Student: A tryptophan on one of the target's strands sits against the antibody's CDR-H3 loop, in a site that mixes aromatic and charged side chains. The target is protease inhibitor Inh from an unclassified Variovorax, and the binder is an Fv.

Target sequence: MNRMPMLCLIAFTALNCDAQTEALDGAWVAKWNAPNGTGREAKVAIKGEQGTWKMATSRMNREDPCNGNPIPFDVSKSDEGVAFAMSPSKGMAGCGQDYTLKMKKVDDKTMEGSFRDGRTFTVTRQ

Starting design: VH: QVQLVQSGAEVKETGESLNISCKVSGNPSLRAPTSWVRQMPGNGLEWMGRIILYRSDTNYRPSFQGHVTISADKSTSTAYLQWRSLKASDTAMYYCARDRDPPPPEDLPFLIFAIWGQGTMVTVSS VL: EIVMTQSPLTLPVTPGAPASISCRSSQSLLINNIINALDWYLQKPGQSPQLLIYLASNRDSGVPDRFSGSGSGTDFTLKISRVEAEDVGVYYCMQSLTGADFGQGTRLEIK

The two are predicted to dock like this:
């Protein structure tokens, strides 16, 4: 079986494969503040190397094409942390160009990153 | 990638109407403001106003309010700068400018001109 | 709205020398003690302006690291560690706290 190591056979490496594949899977909430201090949040779901980022729906932003619509992203991990390669271009029209969010694990359930303007955000496991 | 392509140069007479355009290509965010910036011959840059495409939300520098109209067609991602009656003092280079795309957390009135159109020269003779 | 004052208005520089441009605003540009709504732009001869530094200190993508921005509140500085011939043009600061206002520009020249 020329692809057995890539399939992570349960009989040989079940615990190790489960630990590697489960590191980020699950539901998370991203939180940050708008420049005026107003709180913002997004629901984040991760499965394997893929996820979605869905901002909370607001009455003030109903006409916004990104409001309430999930943005798909790919997940990568490295020695320096976690990256979400955000692909709004694959999700919906008018929601913008692709970009990358970089973050570091703070503890078992919290990751922190910064936007390009220096504001921090947290991504917390639910 | 997002680009701004402006309509061609205009040679007009005092009292004529004019409409110049700025097309935003490359799957732009409709949440990011698109601004018009004037540069009179031999002078610096002057912000005229901006529009948020997804709801045609405008904000003008007070000195331009009532003199020009900023509008948009969100289906074509195009912003417009319009004069009902041109004056000789309207002779200038006109740029459109906007941010690349705001990440989800940014509030829209935050102006960063990461992308500029090529400019539209408007010459108004007496 | 906000008066943006640049100095000097003309800056002759020997190639390879450092350059420094000052921008002062009539009101504080600091939002929530975190964000300074101040950008720097370069307009090279015959070209559209281009973003160099956003929010006081962040280099835009593709801008060489010899450009740096600093300052907070009402006083801001753009520095070029080693001026090159391609840096010739007019430099503008811009506030975006309320609408936008540009400084009057600083013309950088090679002498």
């Amino acid at each position: 079986m020329n692809r057995m190591p890539m399939l992570c056979l349960i009989a040989f490496t079940a615990l190790n494969c489960d630990a590697q594949t489960e590191a980020l899977d699950g539901a998370w909430v991203a939180k940050w503040n708008a420049p005026n201090g107003t709180g913002r949040e997004a629901k984040v779901a991760i499965k394997g190397e893929q996820g979605t980022w869905k901002m909370a729906t607001s009455r003030m932003n109903r006409e916004d094409p990104c409001n309430g619509n999930p943005i798909p992203f790919d997940v990568s991990k490295s020695d320096e942390g976690v990256a979400f390669a955000m692909s709004p271009s694959k999700g919906m029209a008018g929601c913008g160009q692709d970009y990358t969010l970089k973050m570091k694990k703070v503890d078992d359930k919290t990751m922190e990153g910064s936007f390009r303007d220096g504001r921090t955000f947290t991504v917390t496991r639910q | 990638q997002v680009q701004l392509v402006q309509s061609g140069a205009e040679v007009k007479e005092t009292g004529e109407s004019l409409n110049i355009s700025c097309k935003v290509s490359g799957n732009p965010s409709l949440r990011a403001p698109t601004s018009w910036v004037r540069q009179m011959p031999g002078n610096g840059l002057e912000w005229m106003g901006r529009i948020i495409l997804y709801r045609s939300d405008t904000n003008y520098r007070p000195s331009f309010q009532g003199h020009v109209t900023i509008s948009a067609d969100k289906s074509t991602s195009t912003a417009y700068l319009q004069w009902r009656s041109l004056k000789a003092s309207d002779t200038a280079m006109y740029y459109c400018a906007r941010d690349r795309d705001p990440p989800p957390p940014e509030d829209l009135p935050f102006l960063i001109f990461a992308i500029w159109g090529q400019g539209t020269m408007v010459t108004v003779s007496s | 709205e906000i008066v943006m004052t640049q100095s000097p208005l003309t800056l002759p520089v020997t190639p390879g020398a450092p350059a420094s441009i000052s921008c002062r605003s009539s009101q504080s540009l600091l939002i929530n003690n975190i964000i300074n709504a101040l950008d720097w732009y370069l307009q090279k001869p015959g070209q559209s302006p281009q973003l160099l530094i956003y929010l006081a200190s962040n280099r835009d993508s593709g801008v060489p690291d010899r450009f740096s921005g600093s300052g907070s509140g009402t006083d801001f500085t753009l520095k070029i560690s080693r001026v090159e011939a391609e840096d010739v043009g007019v430099y503008y600061c811009m506030q975006s706290l309320t609408g936008a206002d540009f400084g009057q520009g600083t013309r950088l020249e090679i002498k």

Tutor: All the structures and effects on binding here are computed rather than measured, so they may be mistaken. Numbering is sequential along each chain. Binder residues carry VH or VL, and the others belong to the target.

Student: VH Asp99 forms a salt bridge with the target's Arg116. What does VH Asp99→Phe do?

Tutor: It is predicted to destabilize the complex, so the starting design remains the running best. No reliable pose emerges. Phenylalanine removes the charge and adds a bulky ring, and this candidate cannot separate those effects.

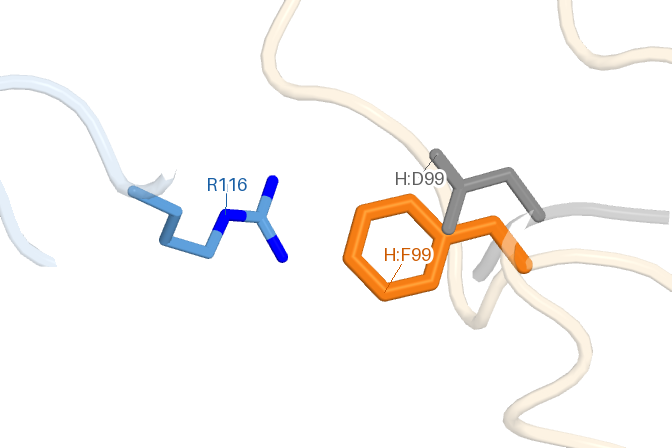
VH Asp99→Phe beside Arg116, with the old side chain gray, the new one orange and the target blue. In every panel, a dashed line is a polar contact in that particular model; only those that persist from model to model count as bonds in the text.

Student: What about VH Leu30→Thr/Pro103→Leu? The leucine rests on Pro65 and Gly94, with a backbone hydrogen bond to Gly94, while the proline only grazes Phe115.

Tutor: The modelled interaction is essentially unchanged, and the pair is not kept. VH Thr30 retains the backbone bond but loses the packing, while VH Leu103 leans on Arg116. The loss and gain may cancel.

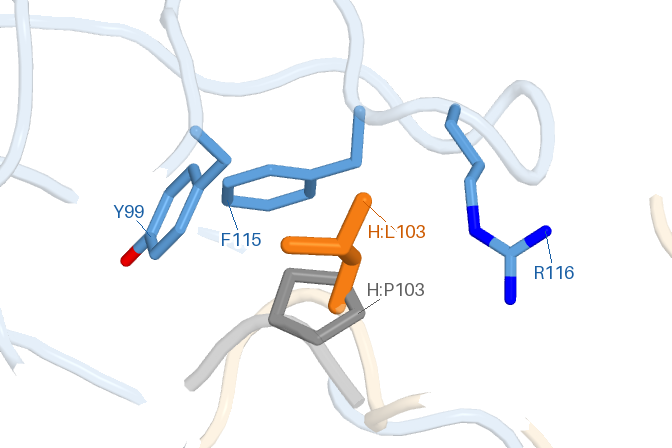
VH Pro103→Leu with target Tyr99, Phe115 and Arg116.

Student: And VH Leu30→Met/Arg31→Asn/Tyr54→Lys/Asp99→Tyr? Besides the leucine's contacts and the aspartate's bridge, this involves VH Arg31, which pairs with Asp64 and touches Cys66, and VH Tyr54, which lies against Glu63 and Asp64.

Tutor: This candidate is predicted to weaken binding greatly and is dropped. Its placement is too uncertain to describe contacts. Removing both salt bridges while putting a ring at VH position 99 could be responsible, but no single mutation can be blamed.

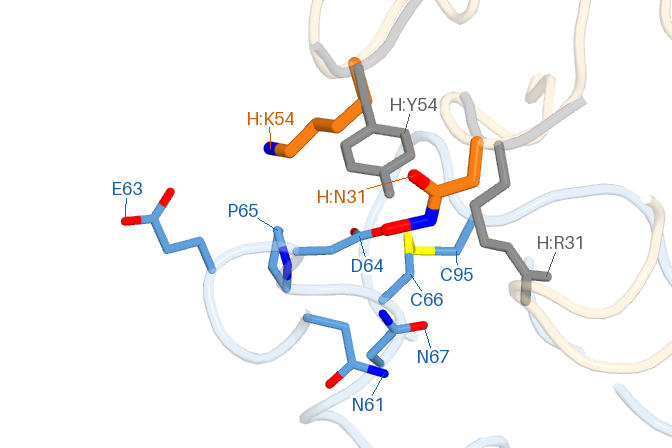
VH Tyr54→Lys/Arg31→Asn near target Glu63, Asp64, Pro65 and Cys66.

Student: How does VH Asp101→Glu/Pro103→Asn/Pro105→Leu/Asp107→Glu fare? In that order, the old residues contact Gly96 and the Gln97 backbone, brush Phe115, rest on Trp32 and Phe115, and pair with Arg40.

Tutor: The modelled interface improves greatly, making this the running best. VH Leu105 reaches Trp53 and Leu101 as well as Trp32 and Phe115. VH Asn103 meets Tyr99, VH Glu107 bridges to Arg40 and Arg59, and VH Glu101 has no lasting contact. Better filling of a hydrophobic pocket is a plausible reason, as is the longer reach of VH Glu107, though the credit belongs to the whole set.

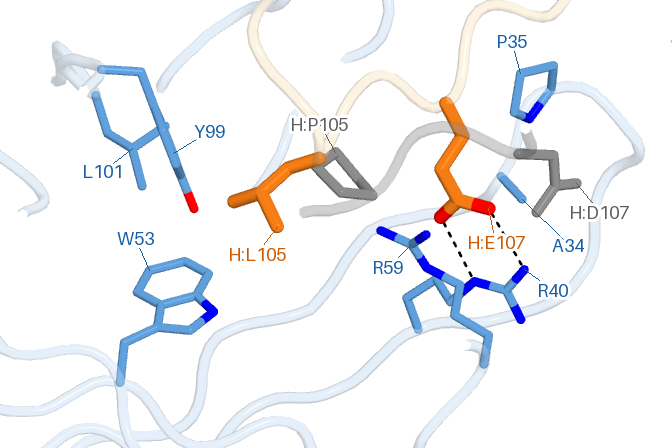
VH Pro105→Leu/Asp107→Glu with target Arg40, Trp53, Arg59, Tyr99 and Leu101.

Student: From there, what happens with VH Asp99→Ser/VL Tyr54→Ala? Both old residues engage Arg116, by salt bridge and by packing.

Tutor: The pair is predicted to be harmless, but the running best stays. Neither new residue holds a target contact, while VL Asn32 and VL Ile34 pick up Asp117 and VL Ile35 picks up Arg116. The bridge looks dispensable here, which suggests that the earlier phenylalanine suffers mainly from its bulk.

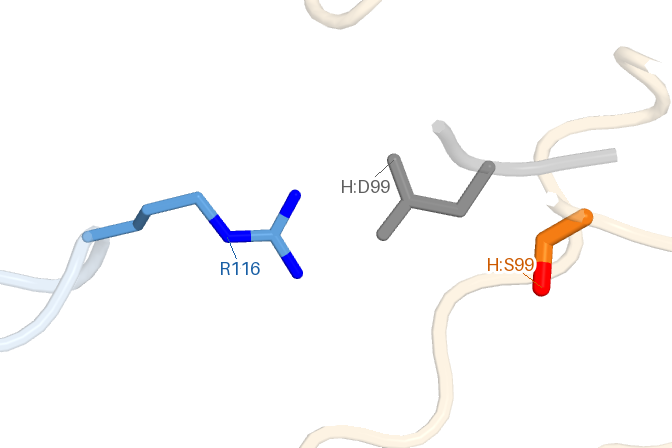
VH Asp99→Ser beside target Arg116.

Student: VH Leu105 sits among Trp32, Trp53, Leu101 and Phe115, and VL Asn32 hydrogen-bonds to the Pro35 backbone. What of VH Leu105→Arg/VL Asn32→Gln?

Tutor: The modelled interaction gets much weaker, and both are discarded. The arginine still lies against the aromatic rings, touches Met55 and hydrogen-bonds to Tyr99, but loses Leu101. The glutamine bonds to the backbones of Pro35 and Asn36. Burying a charge among hydrophobic residues probably costs more than those bonds repay.

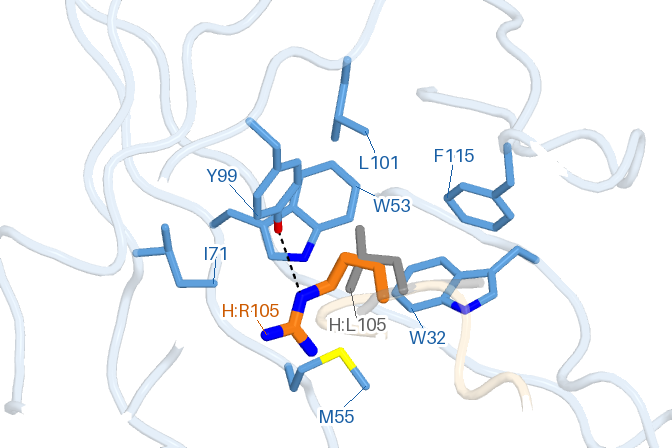
VH Leu105→Arg among target Trp32, Trp53, Met55, Tyr99, Leu101 and Phe115.

Student: And VH Pro28→Leu/Pro104→Thr? The first proline has no steady partner. The second rests on Tyr99, and its backbone bonds to Arg59.

Tutor: That is predicted to be harmful, so both prolines stay. VH Leu28 finds no partner either, while VH Thr104 touches Cys66 and Tyr99 and hydrogen-bonds to Tyr99 in place of Arg59. Proline restricts the backbone, so these loops may lose useful rigidity.

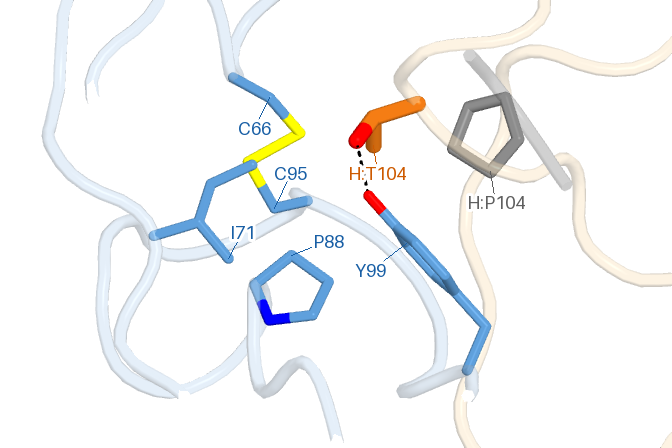
VH Pro104→Thr with target Cys66, Cys95 and Tyr99.

Student: What does VL Asn32→Leu do alone, given the asparagine's bond to the Pro35 backbone?

Tutor: Predicted binding holds level, and the asparagine stays. Leucine lies against Pro35, and elsewhere VL Ile34 meets Arg119 and VH Glu101 bonds to the Gln97 backbone. Nonpolar contact with the proline apparently can replace the hydrogen bond.

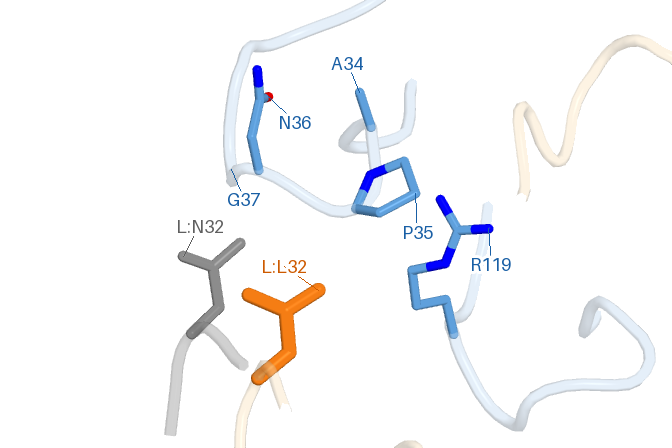
VL Asn32→Leu near target Pro35, Asn36 and Arg119.

Student: In VH Ala114→Ser/VL Ala37→Val, neither alanine has a consistent target contact. What is the result?

Tutor: The pair is predicted to stabilize the complex and joins the running best. The new residues also stay off the target, but VH Asn27 gains hydrogen bonds to the backbones of Gly96 and Gln97, and VH Tyr54 to that of Glu63. The effect may be indirect, through how the loops are seated.

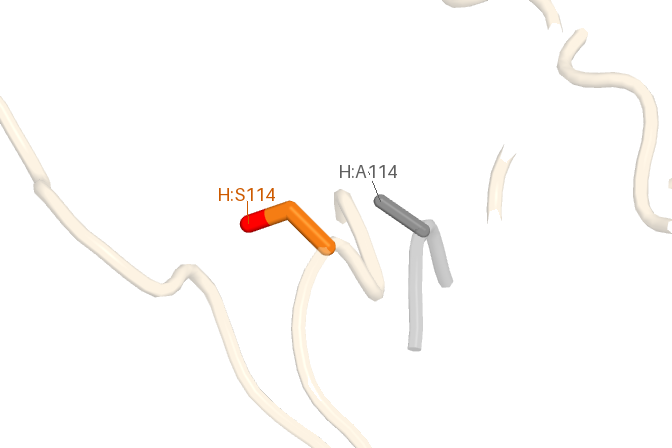
VH Ala114→Ser, with no target residue close enough to be drawn.

Student: VH Leu105 now touches Tyr99 too, with a backbone bond to Trp32, and VH Glu107 touches Pro35 and pairs with Arg40. How about VH Leu105→Gln/Glu107→Asp?

Tutor: The modelled interface deteriorates, so neither is kept. Glutamine retains the aromatic neighbours and hydrogen-bonds to Tyr99 but loses Leu101. Aspartate keeps the bridge and loses Pro35. A polar amide probably suits the pocket poorly, although the shorter acid may contribute.

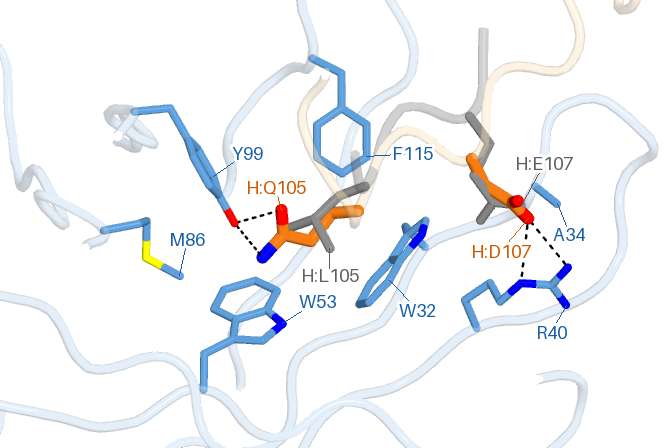
VH Leu105→Gln/Glu107→Asp with target Trp32, Arg40, Trp53, Tyr99 and Phe115.

Student: And VH Glu101→Asp/Leu105→Met? The glutamate now lies against Tyr99, and the leucine fills the same pocket.

Tutor: This is predicted to be very harmful and is set aside. VH Asp101 only skims Gln97, and VH Arg100 loses its backbone bond to that residue. Methionine keeps the pocket contacts except Tyr99. Both positions thus let go of Tyr99, which may matter, but the contacts hardly explain so large a drop.

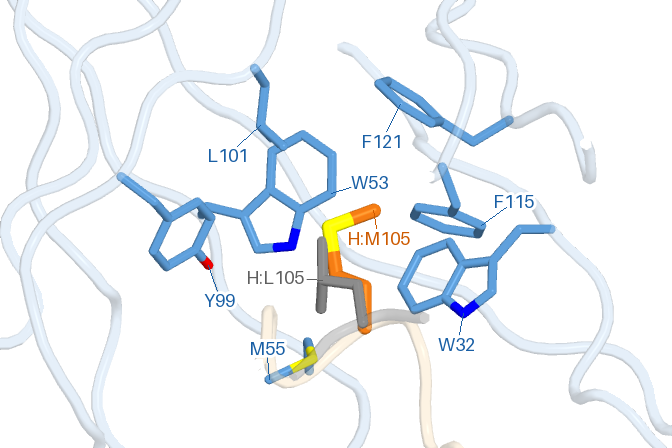
VH Leu105→Met among target Trp32, Trp53, Tyr99, Leu101 and Phe115.

Student: VH Arg55→Tyr/Leu105→Ile changes that leucine along with an arginine that pairs with Glu63. What follows?

Tutor: The modelled interaction is about as strong as before, and the running best stands. VH Tyr55 trades the bridge for contact with Asn61 and a hydrogen bond to Asp64. Isoleucine keeps the aromatic contacts but misses Leu101. Either both mutations are tolerated or one offsets the other.

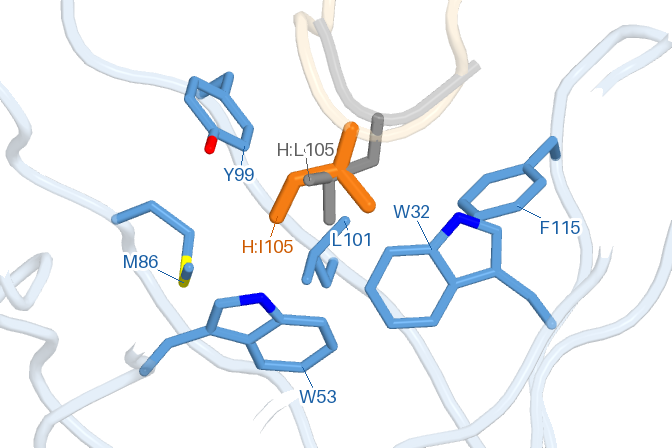
VH Leu105→Ile with target Trp32, Trp53, Tyr99, Leu101 and Phe115.

Student: What about VL Asn32→Gly, again at the residue that bonds to Pro35?

Tutor: It is predicted to weaken binding and is not adopted. Glycine makes no lasting target contact. Since leucine is tolerated, this position seems to need a side chain that reaches Pro35, and glycine may also loosen the loop.

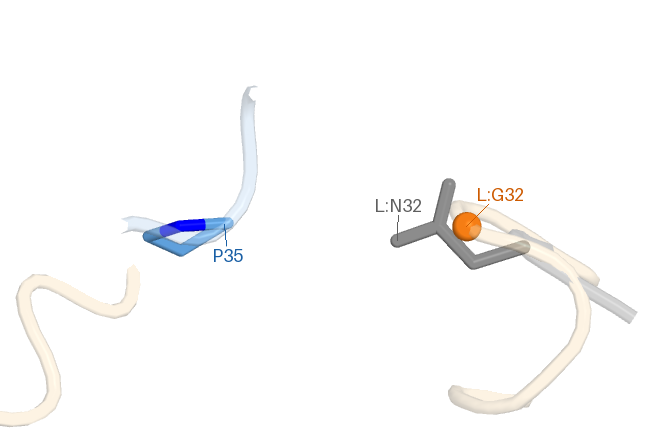
VL Asn32→Gly beside target Pro35.

Student: And VH Leu105→Ile/VL Asn58→Gln? The leucine occupies the pocket, and the asparagine just brushes Arg116.

Tutor: The modelled interaction gets weaker, so both are left behind. Isoleucine again misses Leu101 and here also lacks the backbone bond to Trp32, while the glutamine has no steady partner. Isoleucine may fit less well, with VH Tyr55 compensating earlier, or the VL mutation may carry the cost.

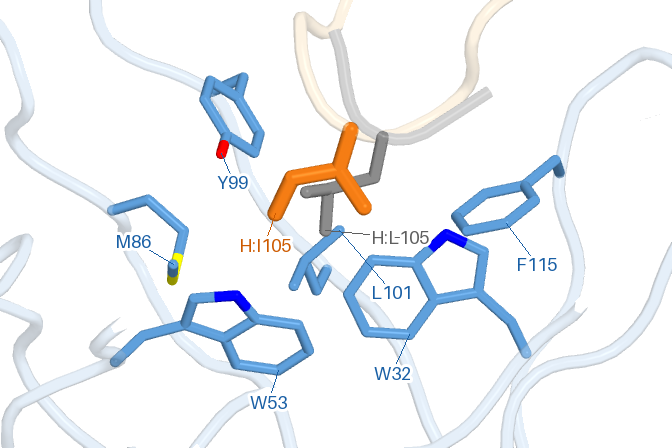
VH Leu105→Ile amid target Trp32, Trp53, Met86, Tyr99, Leu101 and Phe115.

Student: VL Leu55 rests against Asp117. What does VL Leu55→Tyr do?

Tutor: It is predicted to be neutral, and leucine stays. The ring spans Arg116 and Asp117, while VH Leu105 exchanges Tyr99 for Met55. Extra contact with these charged side chains apparently adds little.

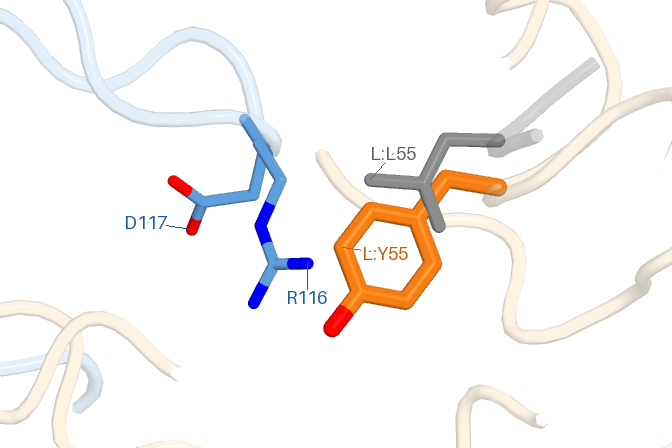
VL Leu55→Tyr with target Arg116 and Asp117.

Student: VL Ile31 has no regular contact with the target. How does VL Ile31→Leu fare?

Tutor: It is predicted to strengthen binding and becomes the running best. Leucine makes no steady contact either, so the contacts do not explain the gain. Moving the branch point away from the backbone might suit the shape of CDR-L1.

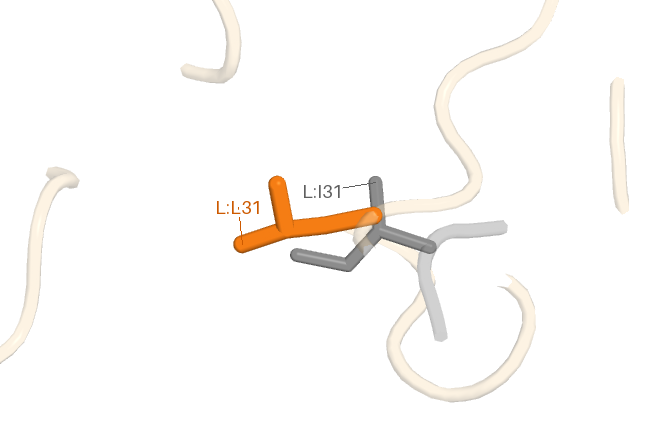
VL Ile31→Leu, with no target residue near enough to show.

Student: And VL Leu30→Val/Gly99→Asn, where neither old residue engages the target?

Tutor: The modelled interface is about as good as before, and the pair is not carried forward. Both new residues remain off the target, which may be why little changes, although VH Tyr54 loses its packing against Asp64.

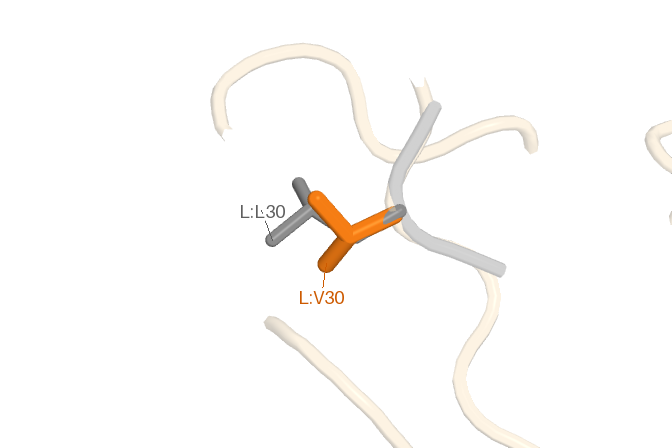
VL Leu30→Val, with no target residue near enough to show.

Student: Which design comes out best overall?

Tutor: The one carrying VH Asp101→Glu/Pro103→Asn/Pro105→Leu/Asp107→Glu/Ala114→Ser and VL Ile31→Leu/Ala37→Val. Its predicted binding is far stronger than the starting design's, and its interface is modelled with confidence.

Final design: VH: QVQLVQSGAEVKETGESLNISCKVSGNPSLRAPTSWVRQMPGNGLEWMGRIILYRSDTNYRPSFQGHVTISADKSTSTAYLQWRSLKASDTAMYYCARDREPNPLEELPFLIFSIWGQGTMVTVSS VL: EIVMTQSPLTLPVTPGAPASISCRSSQSLLLNNIINVLDWYLQKPGQSPQLLIYLASNRDSGVPDRFSGSGSGTDFTLKISRVEAEDVGVYYCMQSLTGADFGQGTRLEIK

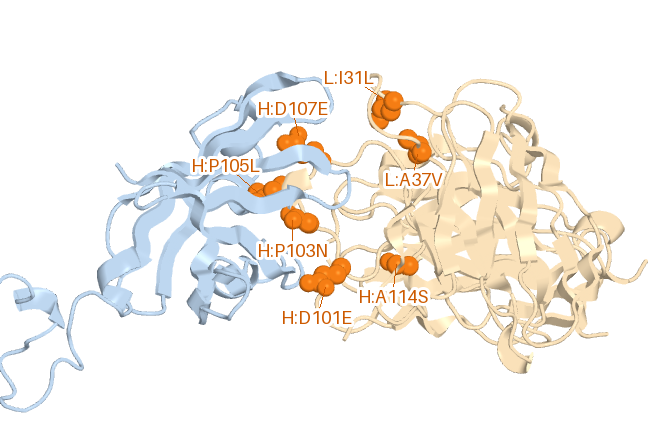
The whole final complex, with the target pale blue, the binder pale orange and side chains that differ from the start as orange spheres.

Student: So what does this target want from a binder?

Tutor: The predictions favor a CDR-H3 that places leucine at VH position 105 among Trp32, Trp53, Tyr99, Leu101 and Phe115. Around it, VH Glu101, VH Asn103 and VH Pro104 cover Tyr99, while the acidic VH Glu106 and VH Glu107 pair with Arg116 and Arg40, respectively. At the edges, VH Arg31 pairs with Asp64, VH Asn27 bonds to the backbone of Gly96 and Gln97, and VL position 32 needs a side chain that reaches Pro35, whether asparagine or leucine. Conservative mutations in loop residues that do not touch the target can also help.

They disfavor an aromatic ring at VH position 99 and glycine at VL position 32. Candidates with arginine, glutamine or methionine at VH position 105, or without the prolines at VH positions 28 and 104, also fare worse, and isoleucine at VH position 105 brings no gain. Those warnings are less certain, because each comes from mutations made in combination.